Student: How does an antibody grip a surface where greasy side chains and a loop tyrosine sit among acidic and basic groups that are costly to pull out of water? The target is a phosphopantetheine-binding protein from Pseudomonadota.

Target sequence: MTLTLERMRKDIADVLYVDPSEIGDDDNLPDLGLDSMRLMTLILGWEQAGLTADFGMLAEYETLGGWWTVISQHQAAG

Starting antibody Fv: VH: QITLKESGPTLVKPTQTLTLTCTVSGFPSTRYNDNWIRQPPGKALEWLGVIYLNGAKRYNAAFMSRLTITKDNSKNQVVLTMNNMDPVDTATYYCARLEIRAFGGIDMYWGQGTLVTVSS VL: DIQMTQSPSSLSASVGDRVTITCKASQDISFYLAWYQQKPGKAPKLLIYDAFTRATGVPDRFSGSGYGTDFTFTISSLQPEDIATYFCQQMSGNSYTFGQGTKLEIK

Modelled complex:
């Protein structure tokens, strides 16, 4: 299964208890309340859904846009 | 301290529209969403819907054709409107605020609830 | 909509017992599950959110675990004040549905 930007936005919004429309691509996710525990929870959930990106790749970024750039390139063409 | 209180009619006739107001008092957080939940006597909790800080809404699909949630920020009020009431809608209606803390975590604050009876 | 099935519907236990309640989701909800305690005549109280995180002020005898579709709520040592009905709620879908509840009584 291929992870999409909008799936990621929804998942982030759900763990932060906000609507997806409240999560901008360039918003600083730690400022919105995304701590390391919530981040690990997201990564584990996405890994169970078939994502193969490792923790170190995502932990270097603080925005949904940065995460999507890395993940979309890793998923190749798509 | 945050306090929520539901107000509105306690008796409604079938086919009428129910309007309940949740008044929030105390020092509110900057990040939250407000929910309506009901509980028929002796039965499970039923989530009705949520209104988010930015005004976005979600409704329980079973009720969305007759359910509207709005808010009035100038009065710190959240309003539930439910059309075409039926005796099966008899329940205690709660409003609840989900407060989002900085750096993660949530708290929930509930009103005391108000029993709404629907009968002819 | 995502259906939540709680087990058991009711249960009776002695003070000091370990109590376990489960919820099963009809589809994958990741960890987006909360547990509530409701005492008779009172509004519910949030105990656990994100499947395993205790809410503010909740005693550590209450815990939760699970991921995906199968979730467990545990009271490690039952206290007299824990008499209540317990509900799970999923917050993954478009509707935030509750389980049907588990009534807990003390023998």
């Amino acid at each position: 299964m291929t992870l999409t930007l909008e799936r990621m936005r929804k998942d982030i919004a759900d763990v932060l208890y906000v609507d997806p429309s409240e999560i901008g691509d360039d918003d600083n996710l730690p400022d919105l309340g995304l701590d390391s525990m919530r981040l690990m929870t997201l990564i584990l959930g996405w890994e169970q859904a078939g994502l193969t990106a490792d923790f170190g790749m995502l932990a270097e970024y603080e925005t949904l846009g940065g995460w999507w750039t890395v993940i979309s390139q890793h998923q190749a063409a798509g | 301290q945050i306090t929520l209180k539901e107000s509105g009619p306690t008796l409604v006739k079938p086919t009428q529209t129910l309007t309940l107001t949740c008044t929030v008092s105390g020092f509110p957080s900057t990040r939250y969403n407000d929910n309506w939940i009901r509980q028929p006597p002796g039965k499970a909790l039923e989530w009705l819907g949520v209104i988010y800080l930015n005004g976005a809404k979600r409704y329980n699909a079973a009720f969305m054709s007759r359910l509207t949630i709005t808010k009035d920020n100038s009065k710190n009020q959240v309003v539930l409107t439910m059309n075409n009431m039926d005796p099966v809608d008899t329940a205690t209606y709660y409003c609840a605020r989900l407060e989002i803390r900085a750096f993660g975590g949530i708290d929930m604050y509930w009103g005391q609830g108000t029993l709404v009876t629907v009968s002819s | 909509d995502i259906q939540m099935t709680q087990s058991p519907s009711s249960l009776s236990a002695s003070v000091g017992d370990r109590v376990t309640i489960t919820c099963k989701a009809s589809q994958d909800i990741s960890f987006y599950l909360a547990w509530y305690q409701q005492k008779p005549g009172k509004a519910p109280k949030l105990l656990i959110y994100d499947a395993f995180t205790r809410a503010t002020g909740v005693p550590d005898r209450f815990s939760g675990s699970g991921y995906g579709t199968d979730f467990t709520f545990t009271i490690s040592s039952l206290q007299p004040e824990d008499i209540a009905t317990y509900f799970c709620q999923q917050m993954s879908g478009n509707s935030y549905t509750f389980g049907q509840g588990t009534k807990l009584e003390i023998k």

Tutor: In general, it has to cover the nonpolar parts while leaving charges paired or wet. Every structure and binding effect here comes from computation rather than measurement. Antibody residues are marked heavy or light and numbered sequentially along each chain. The reference is the best design so far.

Student: The first step is heavy G105P/I106L with light F31A. In CDR-H3, heavy Gly105 grazes target Arg38 and heavy Ile106 rests on target Tyr17, while light Phe31 covers target Val15 and Thr41. What is the expected outcome?

Tutor: Likely much impaired relative to the reference. No reliable binding arrangement emerges. Losing the phenyl ring or stiffening the loop with proline could each be responsible.

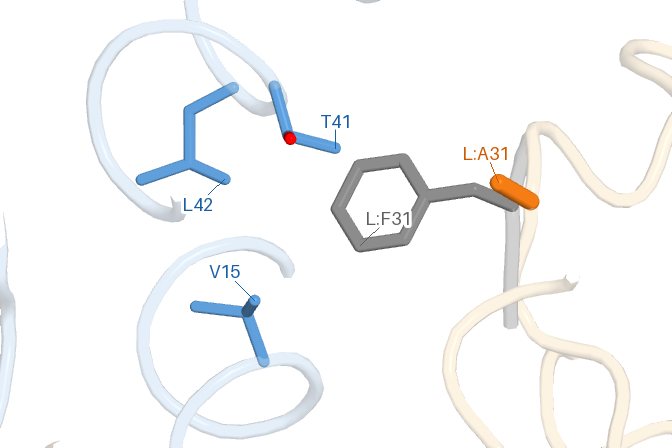
Light F31A overlaid on the reference pose near target Val15, Thr41 and Leu42, with the old side chain gray, the new one orange and target residues blue. These views use one predicted model apiece and draw its polar contacts as dashes; some don't hold up in repeat predictions, and the text doesn't count them.

Student: Next is heavy Y52F/A102S with light S92K. Heavy Tyr52 lies against target Val18 and Asp19, heavy Ala102 has no lasting contact, and the light Ser92 backbone hydrogen-bonds to target Lys10. Which direction does binding move?

Tutor: Upward, by prediction, and this becomes the reference. Heavy Phe52 keeps the packing, and heavy Ser102 skims the target. Light Lys92 forms a salt bridge with target Asp14, which may outweigh its closeness to target Lys10 and the hydrogen bonds lost by light Tyr32 and Tyr67.

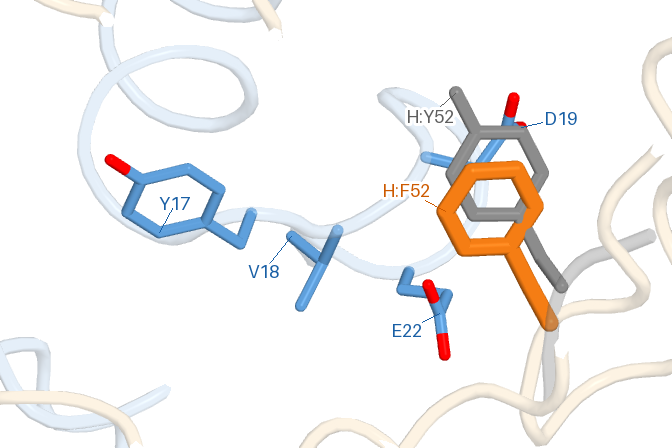
Heavy Y52F beside target Tyr17, Val18, Asp19 and Glu22.

Student: Take heavy F103D with light D50G/F52I. Heavy Phe103 brushes target Gly33 and Asp35. In CDR-L2, light Asp50 hydrogen-bonds to target Tyr17 and pairs with target Arg38, while light Phe52 meets target Met37. Is binding better, or not?

Tutor: Not. It's predicted to be far worse, with no dependable fit. Glycine cannot replace either polar interaction, and a new carboxylate near target Asp35 may add repulsion.

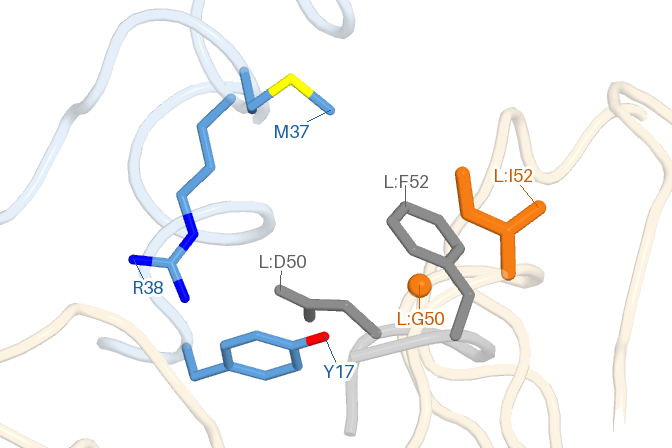
Light D50G/F52I with target Tyr17, Met37 and Arg38.

Student: Heavy Ala56 sits against target Asp19, and heavy Ile100 against target Tyr17. What happens to binding with heavy A56N/I100L?

Tutor: It probably deteriorates, as modelled. Heavy Asn56 gains a hydrogen bond to target Asp19, but heavy Arg58 loses its salt bridge to that residue, and heavy Leu100 only skims target Tyr17. The new bond seems poor compensation.

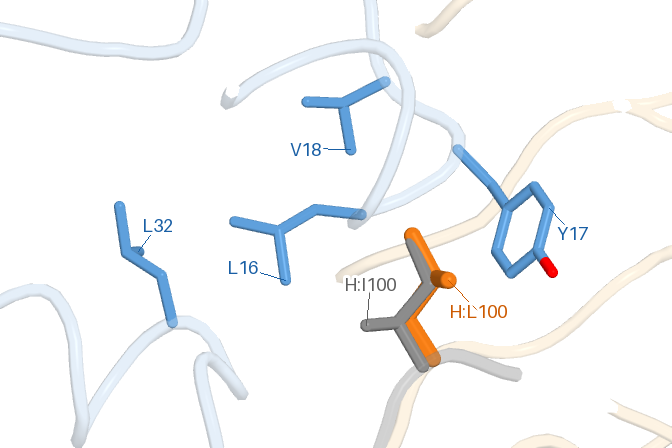
Heavy I100L among target Leu16, Tyr17, Val18 and Leu32.

Student: Heavy A56H with light K92T changes that same alanine and the lysine paired with target Asp14. Does association become less stable?

Tutor: Yes, it is expected to. Heavy His56 hydrogen-bonds to target Asp19, but light Thr92 hardly reaches target Asp14. The missing salt bridge is a plausible cost.

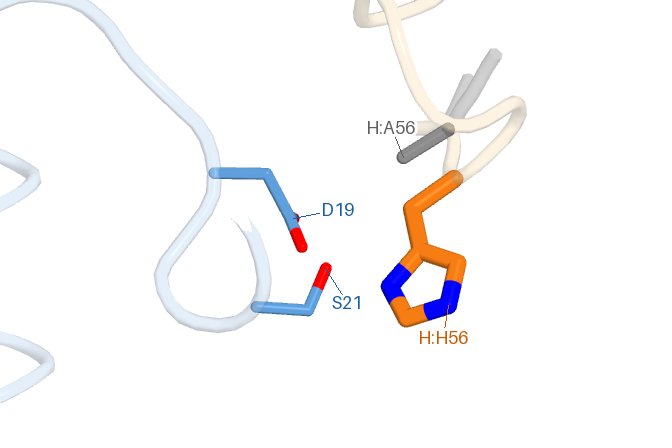
Heavy A56H near target Asp19 and Ser21.

Student: Heavy Arg31, in CDR-H1, leans on target Leu32, and heavy Gly105 grazes target Arg38. Does binding get worse or better with heavy R31M/G105Y?

Tutor: Much worse, the prediction says, and the complex is too uncertain to read contacts from. A bulky ring replacing glycine may crowd CDR-H3, though the methionine could contribute.

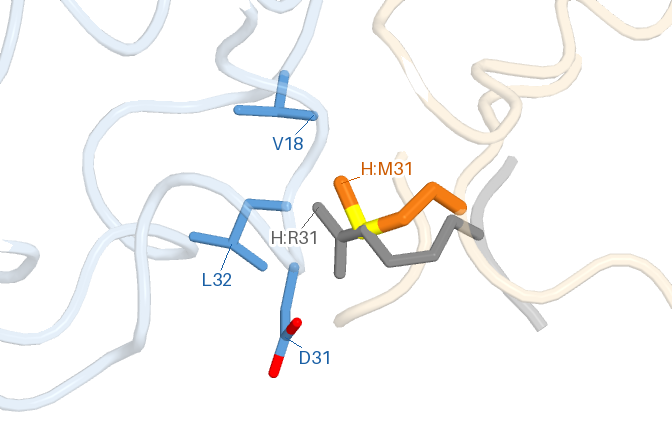
Heavy R31M with target Val18, Asp31 and Leu32.

Student: Heavy R31V/I100L/G104D changes the residues on target Leu32 and Tyr17, plus a glycine skirting target Gly33, Asp35 and Arg38. What outcome is expected?

Tutor: Likely impaired relative to the reference. Heavy Val31 still meets target Leu32, heavy Leu100 shifts to target Leu16, Gly33 and Arg38, and heavy Asp104 finds no stable partner. Both variants with this leucine give up packing on target Tyr17, which may matter.

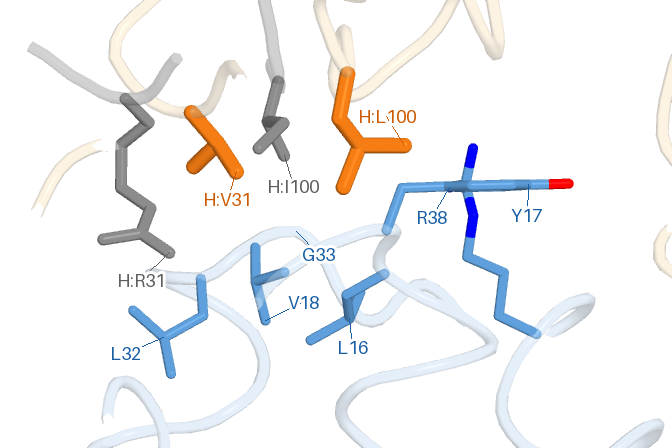
Heavy R31V/I100L around target Leu16, Tyr17, Leu32 and Arg38.

Student: Now heavy N54K with light S30L. Heavy Asn54, in CDR-H2, hydrogen-bonds to target Ser21 and lies against target Glu22, while light Ser30 brushes target Thr41. Which way does binding move?

Tutor: Upward in the prediction, so both substitutions join the reference. Heavy Lys54 loses the hydrogen bond but stays against target Glu22, and light Leu30 has no persistent contact. Light Asp50 picks up target Met37 as heavy Ile100 slips off target Tyr17. Positive charge may suit this acidic stretch, but the contacts don't clearly explain the gain.

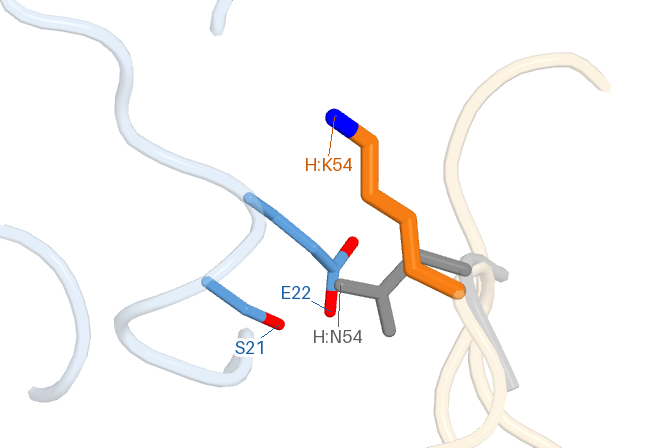
Heavy N54K beside target Ser21 and Glu22.

Student: Heavy R31E/G104S replaces the arginine on target Leu32 and the glycine grazing target Gly33 and Asp35. Is binding better afterward, or not?

Tutor: Not. It's computed to be far worse, without a trustworthy placement. Glutamate may be repelled by target Glu22 and Asp31, and serine may restrict a bend that glycine allows.

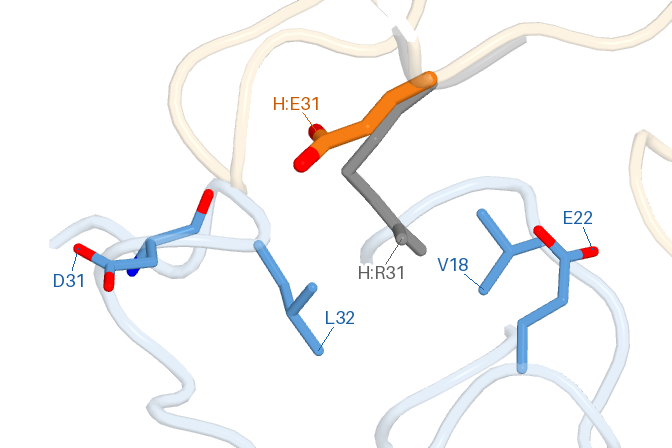
Heavy R31E overlaid on the reference pose near target Glu22, Asp31 and Leu32.

Student: Heavy Ser102 skims target Pro30, Asp31 and Gly33, and light Asp50 engages target Tyr17, Met37 and Arg38. What happens when the antibody carries heavy S102V and light D50W?

Tutor: Predicted binding deteriorates sharply. Heavy Val102 stays peripheral. Light Trp50 lies against target Val15, Tyr17 and Arg38 and hydrogen-bonds to that valine's backbone. Packing also grows elsewhere, yet apparently cannot replace the aspartate's salt bridge and its hydrogen bond to the tyrosine.

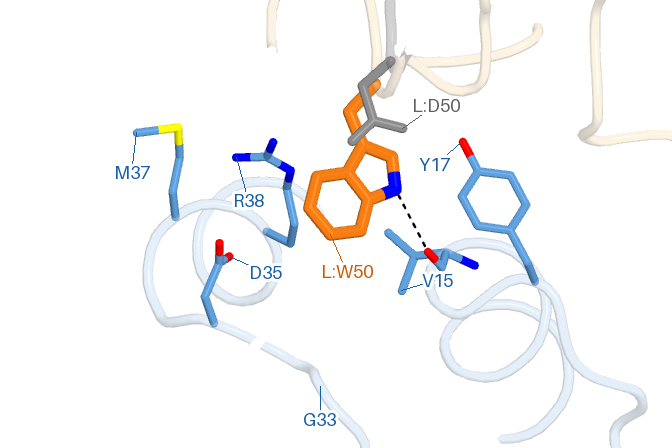
Light D50W among target Val15, Tyr17, Met37 and Arg38.

Student: Heavy Asn33 hydrogen-bonds to the backbone of target Tyr17, while heavy Leu53 and Leu98 lightly touch target Glu22 and Tyr17, respectively. Does heavy N33I/L53Q/L98F make association less stable?

Tutor: Yes, far less stable by prediction, and no convincing complex appears. Isoleucine cannot supply that hydrogen bond, and phenylalanine may crowd the tyrosine, but their effects can't be separated.

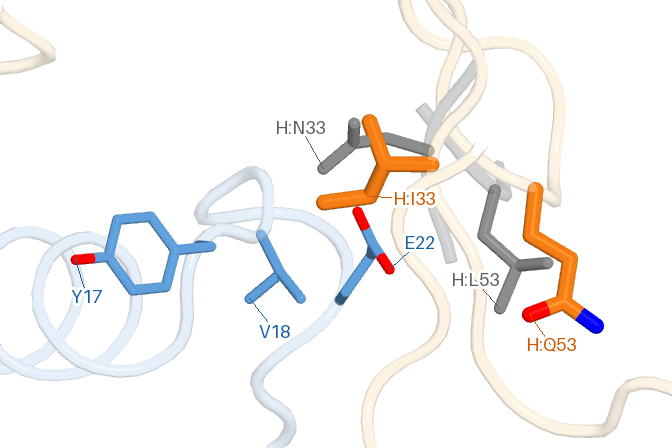
Heavy N33I/L53Q overlaid on the reference pose with target Tyr17, Val18 and Glu22.

Student: Light Tyr32, in CDR-L1, contacts target Val15 and Tyr17, and light Met91, in CDR-L3, meets the same tyrosine. Can you tell me whether light Y32L/M91F binds worse or better?

Tutor: Far better, as computed, and it becomes the reference. Light Leu32 fits against target Asp14, Val15 and Tyr17, and light Phe91 against that tyrosine. Heavy Leu98 and Ile100 also close onto it again, and light Leu30 reaches target Thr41. Together the substitutions seem to shape a snugger nonpolar pocket for the ring.

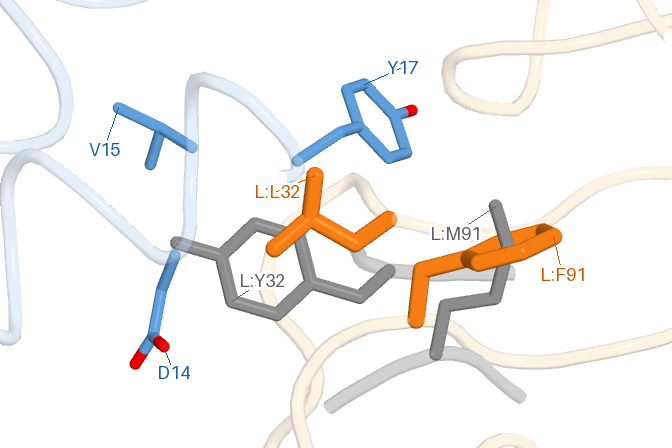
Light Y32L/M91F with target Asp14, Val15 and Tyr17.

Student: Heavy Arg31 now touches target Leu32 and hydrogen-bonds to its backbone, and heavy Phe52 covers target Val18 and Asp19. What is expected of heavy R31H/F52S?

Tutor: Likely comparable to the reference, which stays. Heavy His31 keeps only the packing. Heavy Ser52 and the backbones of heavy Leu53 and Lys54 hydrogen-bond to target Glu22, and heavy Ser102 bonds to the target Asp31 backbone. These gains may offset the lost contacts, including light Leu30's with target Thr41.

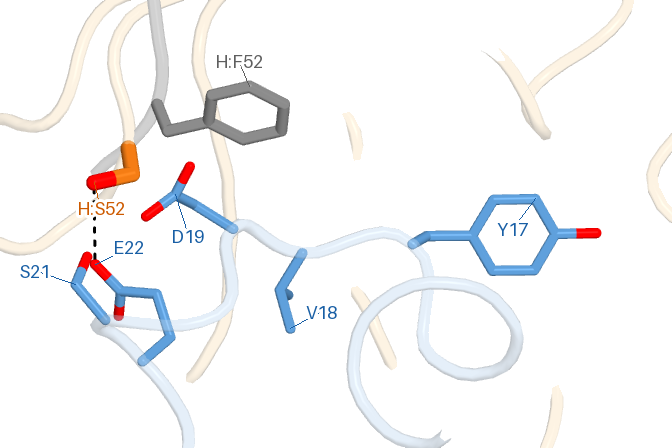
Heavy F52S near target Val18, Asp19 and Glu22.

Student: Light F31Y/D50R/K92L alters the ring spanning target Val15, Met37, Arg38 and Thr41, the aspartate holding target Tyr17 and Arg38, and the lysine paired with target Asp14. Which direction does binding move?

Tutor: Steeply downward, as modelled. Light Tyr31 makes only glancing contact, and light Leu92 touches target Asp14 without pairing its charge. Light Arg50 bonds to the target Val15 backbone but sits near target Arg38. Lost salt bridges and added repulsion probably dominate.

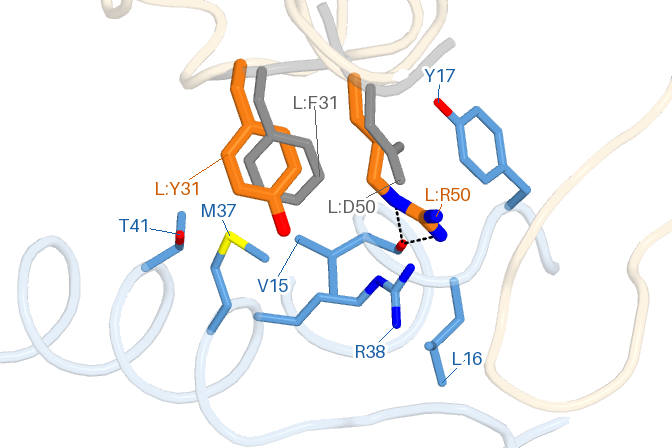
Light F31Y/D50R with target Val15, Tyr17, Arg38 and Thr41.

Student: Heavy G104L/G105A with light D50T replaces two glycines now lacking steady contacts, plus that partner of target Tyr17 and Arg38. Is binding better after this step, or not?

Tutor: Not. It's predicted to be far worse, with no credible arrangement. Neutral threonine cannot form the salt bridge, and the loop may also miss its flexibility.

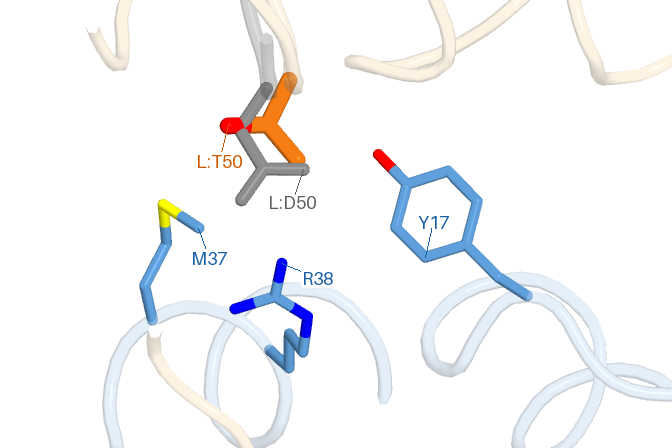
Light D50T overlaid on the reference pose beside target Tyr17, Met37 and Arg38.

Student: Heavy Ile100 rests on target Tyr17, and heavy Gly105 has no regular partner. What happens to binding with heavy I100R/G105N?

Tutor: It is expected to stay level, so the reference stands. Heavy Arg100 lies along target Leu16 and Tyr17 and hydrogen-bonds to that leucine's backbone, perhaps balancing repulsion from target Arg38. Heavy Asn105 remains unengaged.

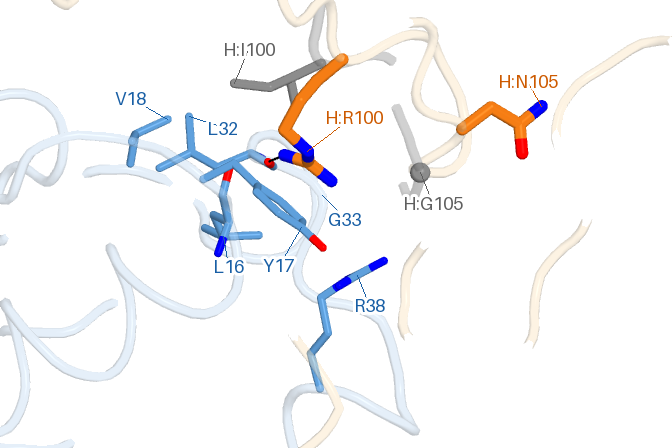
Heavy I100R/G105N near target Leu16, Tyr17 and Arg38.

Student: Which design comes out best overall?

Tutor: The one carrying heavy Y52F/N54K/A102S and light S30L/Y32L/M91F/S92K. It is predicted to bind far better than the start, with a confidently modelled interface.

Final sequence: VH: QITLKESGPTLVKPTQTLTLTCTVSGFPSTRYNDNWIRQPPGKALEWLGVIFLKGAKRYNAAFMSRLTITKDNSKNQVVLTMNNMDPVDTATYYCARLEIRSFGGIDMYWGQGTLVTVSS VL: DIQMTQSPSSLSASVGDRVTITCKASQDILFLLAWYQQKPGKAPKLLIYDAFTRATGVPDRFSGSGYGTDFTFTISSLQPEDIATYFCQQFKGNSYTFGQGTKLEIK

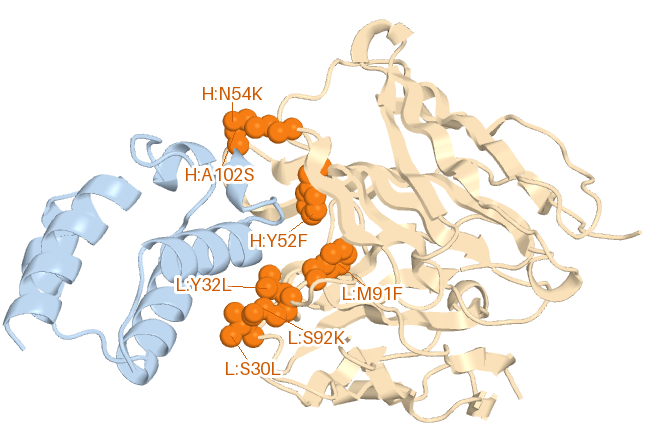
The final complex, with the target pale blue, the antibody pale orange and side chains that differ from the start as orange spheres.

Student: What does this target want from a binder?

Tutor: Substitutions always come in groups here, so individual preferences are inferences. The predictions favor enclosing target Tyr17 with nonpolar side chains: light Leu32 and Phe91, and heavy Leu98, Ile100 and Ile106. Heavy Asn33 holds its backbone, while light Phe31 and Phe52 cover the neighboring helical surface.

They also favor matched charges: light Asp50 with target Arg38, light Lys92 with target Asp14, and heavy Arg58 with target Asp19. Every variant replacing light Asp50, which also bonds to the tyrosine, fares far worse.

They lean against enlarging heavy Ala56 or Gly104, or placing an acid at heavy position 31 or leucine at heavy position 100. Heavy R31H/F52S and I100R/G105N are tolerated, but extra packing or hydrogen bonds do not appear worth a lost salt bridge.